Engineer: The target is a bacterial recombinase, and the binder is a nanobody that sits against a patch of helices and adjoining loops.

The target sequence is: MKGKSPSAAQKRFHDALCQNVGCVACRNDWIGNFNVLIHHIDGRTKPEAHWLVLPLCAGHHQDGTGAPGLIAVHPYKARFEARYGKQRDLLVWAIEILQTQGQVVPDAALSAAGMLEAA

The starting nanobody is: QLQLVETGGGLVKPGGSLRLSCVVSGFLYDSPYSAWVRQAPGKELEWVSSIFTRTGSTYYEDSVKGRFTISTDNAKNTLYLQMSSLKPEDTAVYYCARGLSPTRLAAFTHWGQGTQVTVSS

A model of the two together, with the target as the first chain:
Amino acid sequence: MKGKSPSAAQKRFHDALCQNVGCVACRNDWIGNFNVLIHHIDGRTKPEAHWLVLPLCAGHHQDGTGAPGLIAVHPYKARFEARYGKQRDLLVWAIEILQTQGQVVPDAALSAAGMLEAA
Amino acid sequence: QLQLVETGGGLVKPGGSLRLSCVVSGFLYDSPYSAWVRQAPGKELEWVSSIFTRTGSTYYEDSVKGRFTISTDNAKNTLYLQMSSLKPEDTAVYYCARGLSPTRLAAFTHWGQGTQVTVSS
């Protein structure tokens, strides 16, 4: 079963991450890199799949597609997380950057990331 | 301005316990990891433990797993390291740090002055 396409709100969230945060793994190394792709943390089939995403450059997304010395989440998830942090924490960090910049982050993204208090 | 101040070091016998504290003042969203790093006499800096401040996710160097516990108290802006089952090899100056990576020393941007822990008979 294929995953659904992202909604308009999800696409805007992806665009905000790519335009305003850049590669979260490069940020670990003090590097601003806005040449990024959207990586799905838990694949595309869960209801929240399009909210659980990271902006990553090619080299941090897929092995063999970037500069030497990068650890790509595909296929090296465990090594990626040991070097750069847990993927869910990187999402929380990316959202905090957006919020500090005054960007609107939808409640659905906050809820998926675990940043929304229960009513 | 971010400031980090460590306390709680001292002399303890092998098998004993200490709790280190680090009071953090200031706000720094671009350094989401809080960490403990140590330097034993004559040795290089060694990363010990980190915590991602927003979610509480923890990371430990293998030699301290099960003996040390990193935690935070957000109401007091304080980072802790609870050390148990202390060994002479744990003797070091312990630094509190903030940074961009869970483990990489080069990614730690702010450092405290350090507190001495001595484990001796």
């Amino acid at each position: 079963m294929k995953g659904k396409s992202p909604s308009a709100a999800q696409k805007r969230f992806h665009d905000a991450l790519c335009q305003n945060v850049g590669c979260v793994a490069c940020r670990n190394d003090w590097i601003g890199n806005f040449n990024v792709l959207i990586h799905h943390i838990d694949g595309r089939t869960k209801p929240e799949a399009h909210w659980l995403v990271l902006p990553l450059c090619a080299g941090h997304h897929q092995d063999g597609t970037g500069a030497p010395g990068l650890i790509a989440v595909h296929p090296y998830k465990a090594r990626f997380e040991a070097r750069y942090g847990k993927q869910r924490d990187l999402l929380v960090w990316a959202i905090e950057i957006l919020q500090t910049q005054g960007q609107v982050v939808p409640d659905a993204a906050l809820s998926a990331a675990g940043m929304l208090e229960a009513a | 301005q971010l400031q980090l101040v460590e306390t709680g070091g001292g002399l303890v016998k092998p098998g004993g316990s200490l709790r280190l504290s680090c009071v953090v003042s200031g706000f720094l969203y671009d350094s989401p990891y809080s960490a403990w790093v140590r330097q034993a006499p004559g040795k290089e800096l060694e990363w010990v433990s980190s915590i991602f401040t927003r979610t509480g996710s923890t990371y430990y160097e293998d030699s301290v797993k099960g003996r040390f516990t990193i935690s935070t108290d957000n109401a007091k802006n304080t980072l802790y390291l609870q050390m148990s089952s202390l060994k002479p090899e744990d003797t070091a100056v312990y630094y509190c740090a903030r940074g961009l990576s869970p483990t990489r020393l080069a990614a730690f941007t702010h450092w405290g002055q350090g507190t001495q822990v001595t484990v001796s008979s």

How do we compare variants?

Analyst: Every judgment of binding comes from a prediction about the interface, so structures and outcomes alike are computed rather than measured. Each variant is compared with the reference, meaning the best design so far. Numbering runs sequentially along each chain and follows no antibody scheme.

Engineer: What happens with F52→L, in the binder's CDR2?

Analyst: It is predicted to bind far worse. F52 lies against the target's D89, V92 and W93, whereas the leucine variant cannot be placed reliably on the target. Leucine is also hydrophobic, so this patch probably needs the breadth and flat shape of the ring.

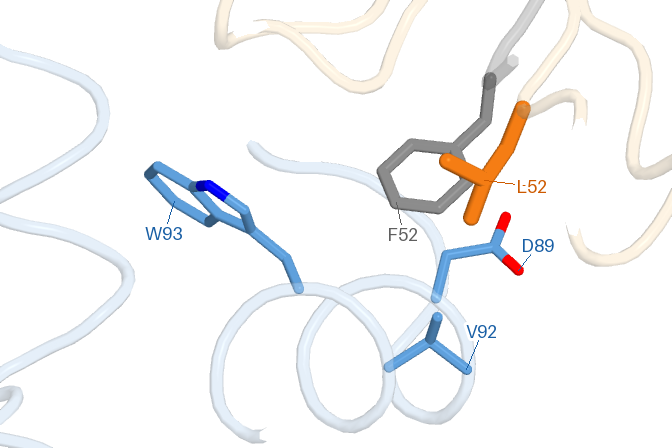
F52→L beside target D89, V92 and W93, with the old side chain gray, the new one orange and target residues blue. The close-ups each come from a single predicted structure, whose polar contacts are dashed; the text counts only contacts that most of the models share.

Engineer: How about P102→E, in CDR3?

Analyst: Predicted binding is much worse. The proline nestles against target R83, Y84 and G85, where a helix gives way to a loop. With glutamate, no dependable pose emerges. A flexible, charged side chain may be a poor substitute for a compact ring that also restrains the backbone.

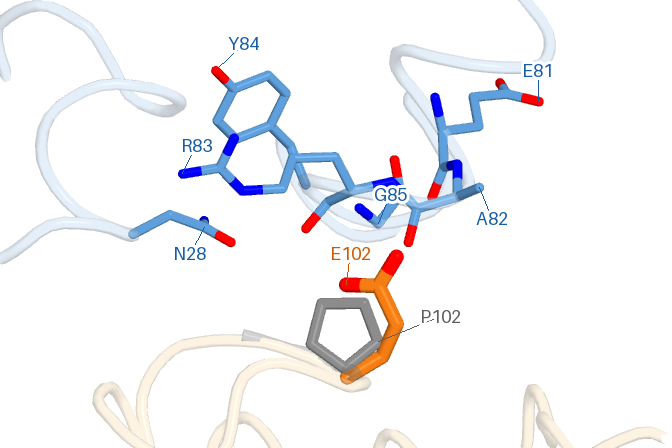
P102→E laid onto the earlier design's pose, with target residues including R83, Y84 and G85.

Engineer: And P102→M at the same position?

Analyst: This variant is also predicted to bind far worse. Its placement is too uncertain to say what replaces proline's contacts with target R83 through G85. Methionine is uncharged, so charge cannot explain both results, and the loss of proline's shape or rigidity is the likelier common cause.

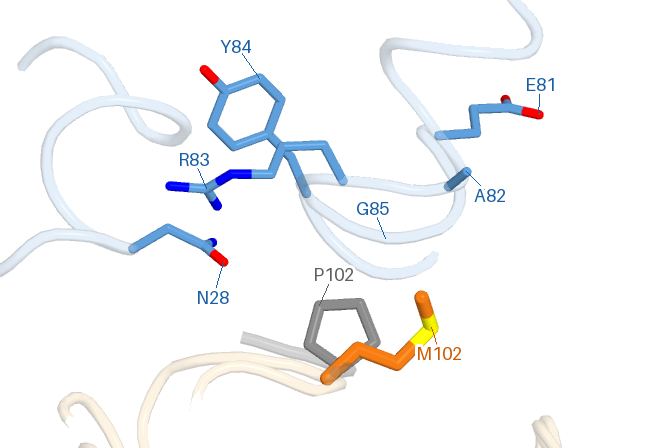
P102→M with target N28 and the stretch from E81 to G85.

Engineer: What does Y29→F do in CDR1?

Analyst: Predicted binding is about the same, so the reference stays. The tyrosine only grazes target W93, while the phenylalanine rests on target T100. The hydroxyl seems to matter little here, and the new contact brings no clear advantage.

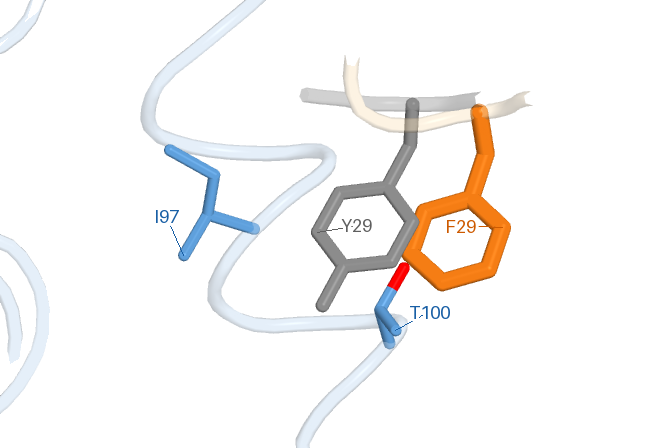
Y29→F near target I97 and T100.

Engineer: Further along CDR1, what about P32→L?

Analyst: The variant is predicted to bind worse. P32 sits against target W93, but leucine finds no consistent partner. Binder S31 gains a hydrogen bond to target E96, while binder P102 loses contact with target R83. The new bond apparently cannot make up for the lost packing.

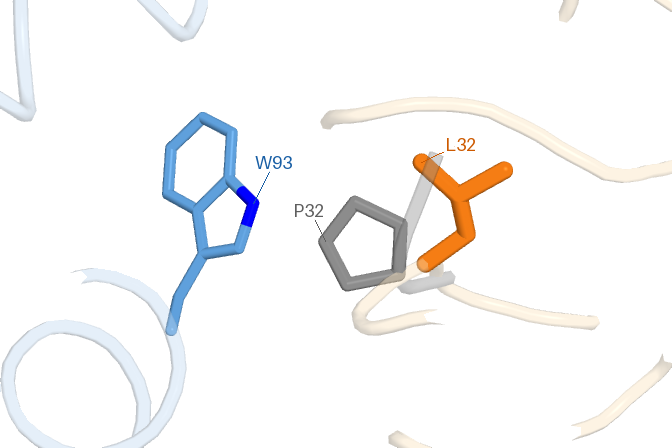
P32→L beside target W93.

Engineer: What comes of its neighbour's mutation, Y33→T?

Analyst: Much worse binding is predicted. Y33 forms a hydrogen bond to the backbone of target Y84, and the threonine variant has no trustworthy bound arrangement. Threonine has a hydroxyl too, but probably lacks the reach, and it leaves the ring's space unfilled.

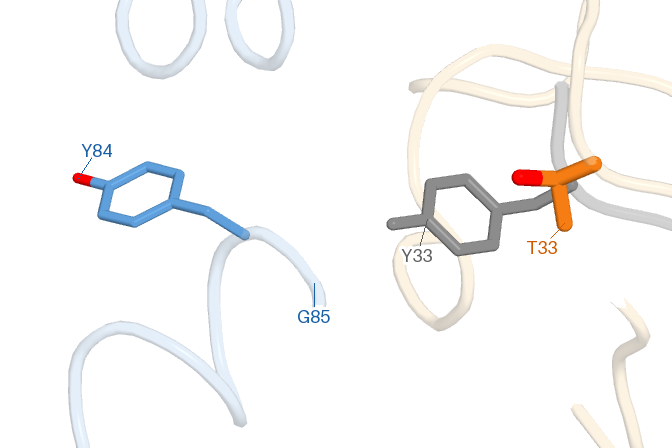
Y33→T with target Y84 and G85.

Engineer: Back in CDR2, how does Y59→V fare?

Analyst: It is expected to bind far worse. Y59 covers target G85 and K86 and hydrogen-bonds to the K86 backbone. The valine variant's position on the target is unresolved, but a short, nonpolar side chain cannot make that bond and is unlikely to cover the same surface.

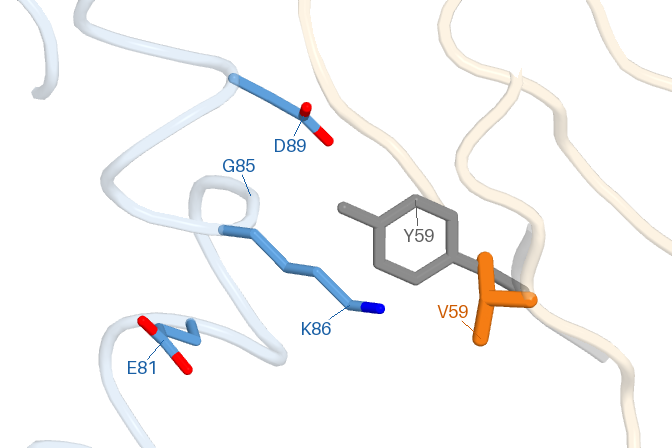
Y59→V among target E81, G85, K86 and D89.

Engineer: What about S101→R in CDR3?

Analyst: Here the prediction is far worse binding. The small serine fits against target N28 and hydrogen-bonds to the backbone of target R83. Arginine yields no convincing pose, perhaps because it crowds this spot and brings positive charge near R83.

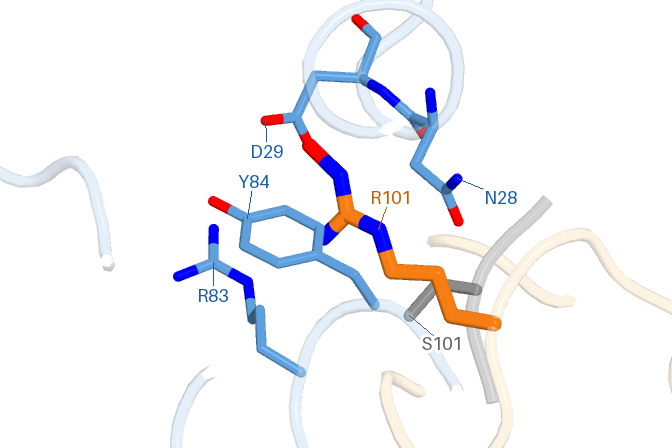
S101→R with target N28, D29, R83 and Y84.

Engineer: One residue earlier, what does L100→P do?

Analyst: It is predicted to bind better and becomes the reference. Like leucine, proline touches target N28, W30 and W93 and makes a backbone hydrogen bond to N28. The differences lie elsewhere: binder D30 now rests on target W30, and binder A107 gains a backbone hydrogen bond to that same tryptophan, although binder S101 loses its bond to the target R83 backbone. Proline may hold CDR3 in a shape that lets the binder close around W30.

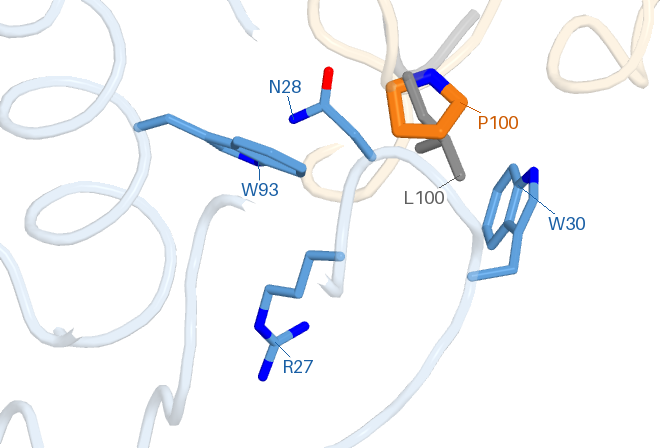
L100→P with target R27, N28, W30 and W93.

Engineer: From that reference, what happens with P100→E?

Analyst: Predicted binding becomes far worse, so proline stays. Glutamate keeps contact with target W93 but loses N28 and W30. Binder Y29 gives up its backbone hydrogen bond to target W93 and its contact with T100, and binder D30 leaves target W30. Binder Y59 gains contact with target K86 and a hydrogen bond to D89, evidently too little compensation. A carboxylate is probably ill suited to a place beside two tryptophans.

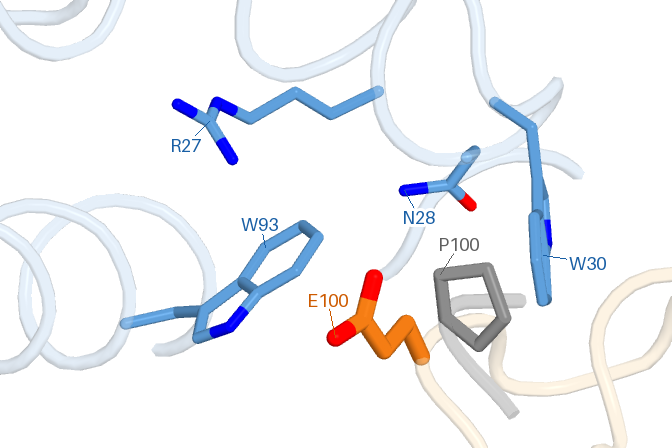
P100→E with target R27, N28, W30 and W93.

Engineer: How does Y59→N in CDR2 compare?

Analyst: It is predicted to bind worse than the reference. Tyrosine's hydrogen bond to the target K86 backbone disappears, and asparagine makes no lasting contact. Together with the valine result, this suggests that the position needs reach, and that a short polar side chain cannot stand in.

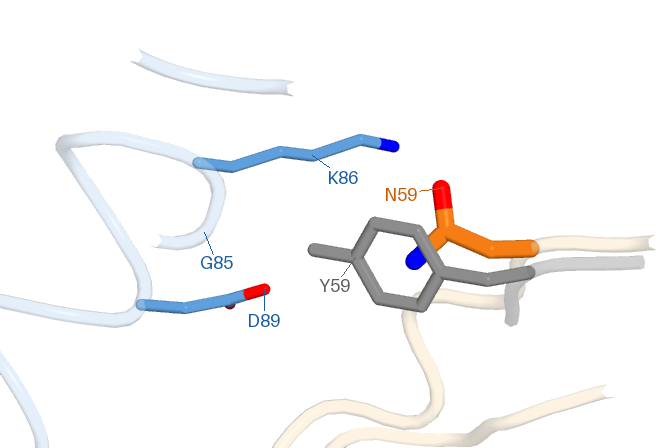
Y59→N near target G85, K86 and D89.

Engineer: What is the result of R104→N in CDR3?

Analyst: Better binding is predicted, and this variant, which also carries P100, is the new reference. Arginine forms a salt bridge with target D29, but it also lies against the positively charged target R83. Asparagine hydrogen-bonds to D29 and still touches R83. Removing the repulsion while keeping both partners plausibly outweighs losing the salt bridge.

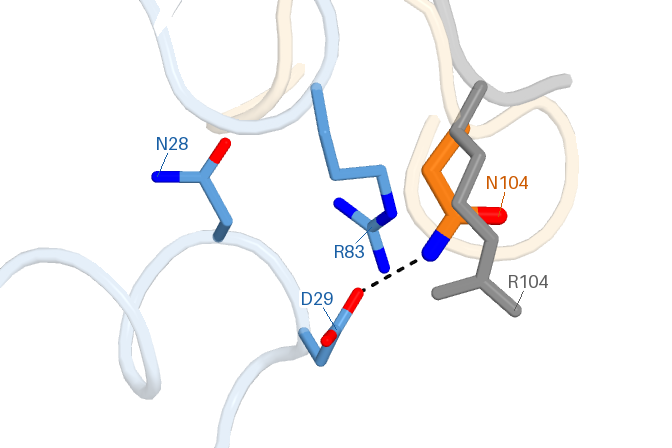
R104→N with target N28, D29 and R83.

Engineer: And S57→D, in CDR2?

Analyst: That one is predicted to bind much worse. Serine leans on target K86 and hydrogen-bonds to target D89. Aspartate touches both and forms a salt bridge with K86, but it replaces the hydrogen bond with two negative charges side by side. That penalty seems to dominate, so a new salt bridge has to be weighed against every nearby charge.

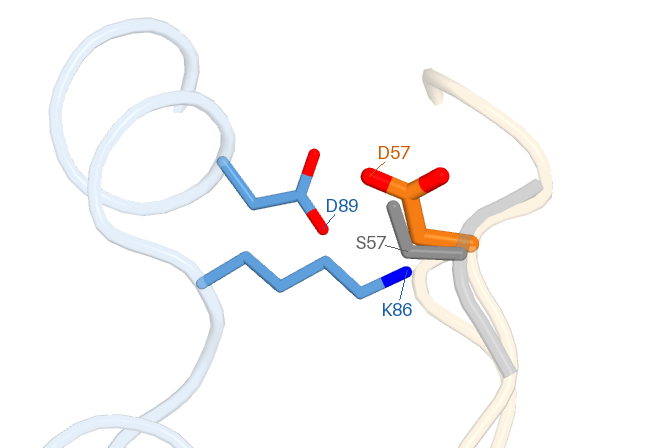
S57→D beside target K86 and D89.

Engineer: What does T103→D do in CDR3?

Analyst: The prediction is worse binding. Both residues only brush target A82 and R83, so their own contacts do not explain it. Binder N104 loses its packing against R83, which may contribute, and the aspartate gains no salt bridge to that arginine.

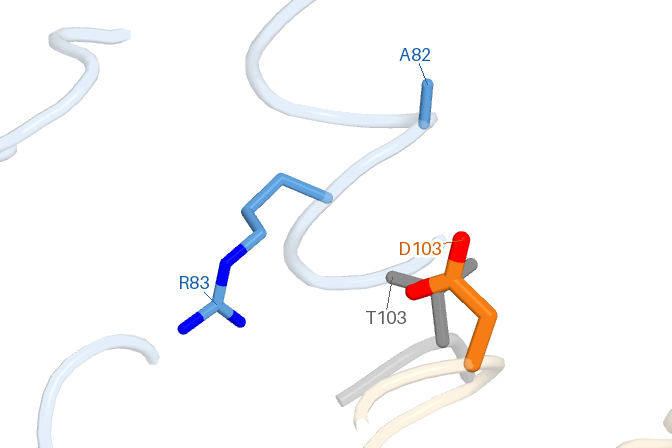
T103→D near target A82 and R83.

Engineer: How about F52→R in CDR2?

Analyst: It is predicted to bind far worse. Phenylalanine's fit against target D89, V92 and W93 gives way to a complex that cannot be modelled with confidence. Arginine could in principle pair with D89, but V92 and W93 offer a largely nonpolar surface. As with leucine, the missing aromatic ring is the likely problem.

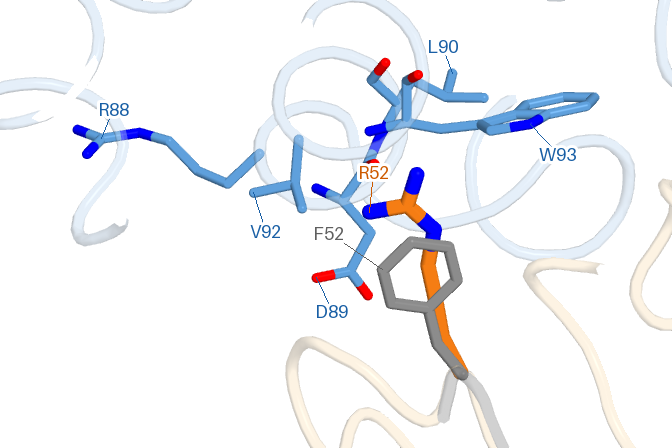
F52→R laid onto the earlier design's pose, with target residues including D89, V92 and W93.

Engineer: In the same loop, what about S57→T?

Analyst: Predicted binding is essentially unchanged, and the reference keeps serine. Threonine preserves both the contact with target K86 and the hydrogen bond to target D89. Binder Y29 loses contact with target I97 at no evident cost. Set beside the aspartate result, this points to a small, neutral side chain with a hydroxyl.

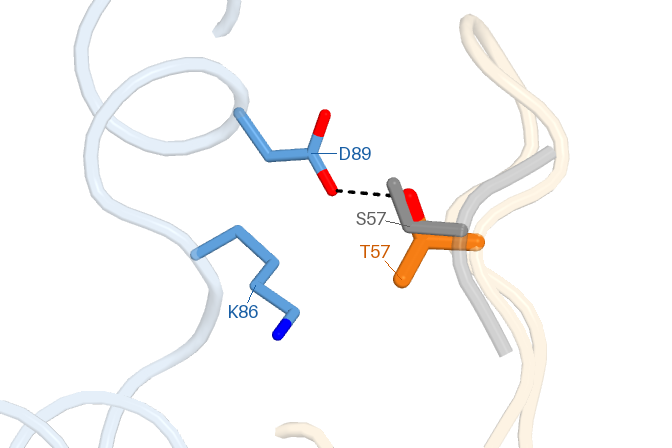
S57→T beside target K86 and D89.

Engineer: What happens with S31→E in CDR1?

Analyst: The variant is expected to bind about as well as the reference and is not carried forward. Serine hardly reaches target W30, whereas glutamate lies against it. Meanwhile, binder N104 loses contact with target R83. The two changes may offset each other, or both may be minor.

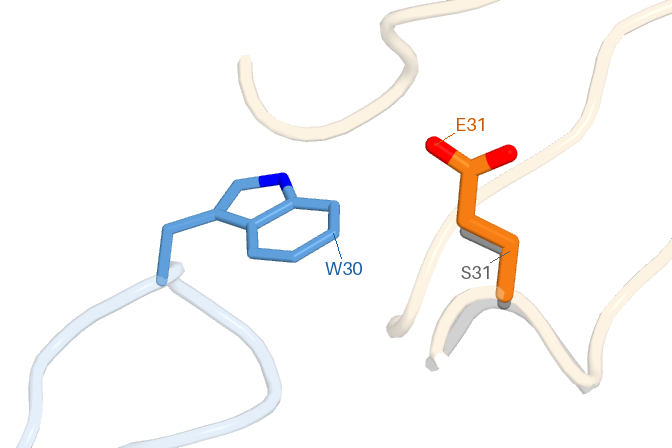
S31→E beside target W30.

Engineer: And S101→K in CDR3?

Analyst: Binding is predicted to be far worse. In this reference, serine touches target N28 and hydrogen-bonds to it, while the lysine variant settles into no credible pose. Lysine and arginine are both long and positive, so either size or charge could be responsible.

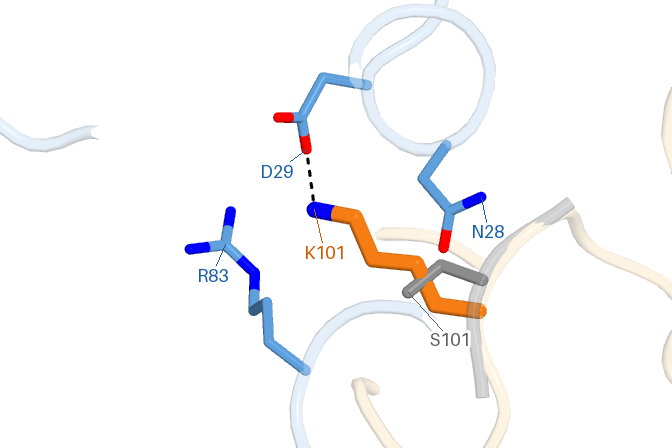
S101→K with target N28, D29 and R83.

Engineer: Which design comes out best overall?

Analyst: The one carrying L100→P and R104→N. It is predicted to bind far better than the starting nanobody, and its interface is modelled with confidence.

Its sequence is: QLQLVETGGGLVKPGGSLRLSCVVSGFLYDSPYSAWVRQAPGKELEWVSSIFTRTGSTYYEDSVKGRFTISTDNAKNTLYLQMSSLKPEDTAVYYCARGPSPTNLAAFTHWGQGTQVTVSS

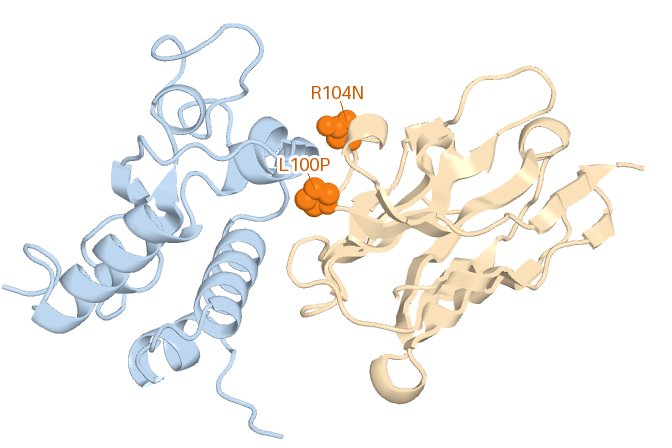
The whole final complex, with the target pale blue, the binder pale orange and the changed side chains, P100 and N104, as orange spheres.

Engineer: So what does this target want from a binder?

Analyst: The predictions favor close packing around its two tryptophans, W30 and W93. Binder P100 touches both, with P32 and the aromatic F52 joining it at W93, and D30, A107 and T109 at W30. Proline is also preferred at binder position 102, against target R83 through G85.

Around that core, they favor small, neutral hydrogen-bonding residues on the binder: serine or threonine at 57 for target D89, serine at 101 for target N28, and asparagine at 104 between target D29 and R83. Binder Y59 supplies the reach to the target K86 backbone. Binder Y33 looks worth keeping, although its starting hydrogen bond is absent from the final interface. Binder R54 pairs with target E96 and binder T55 bonds to target D89, but no variant tests either. Binder positions 29 and 31 each tolerate the one mutation tried.

The predictions disfavor replacing the binder's rings at 32, 33, 52, 59 and 102, placing long positive side chains at 101, and adding acids at 57, 100, 102 or 103. Where opposite charges sit close together on this target, they favor a neutral hydrogen-bonding partner over a salt bridge that brings repulsion with it.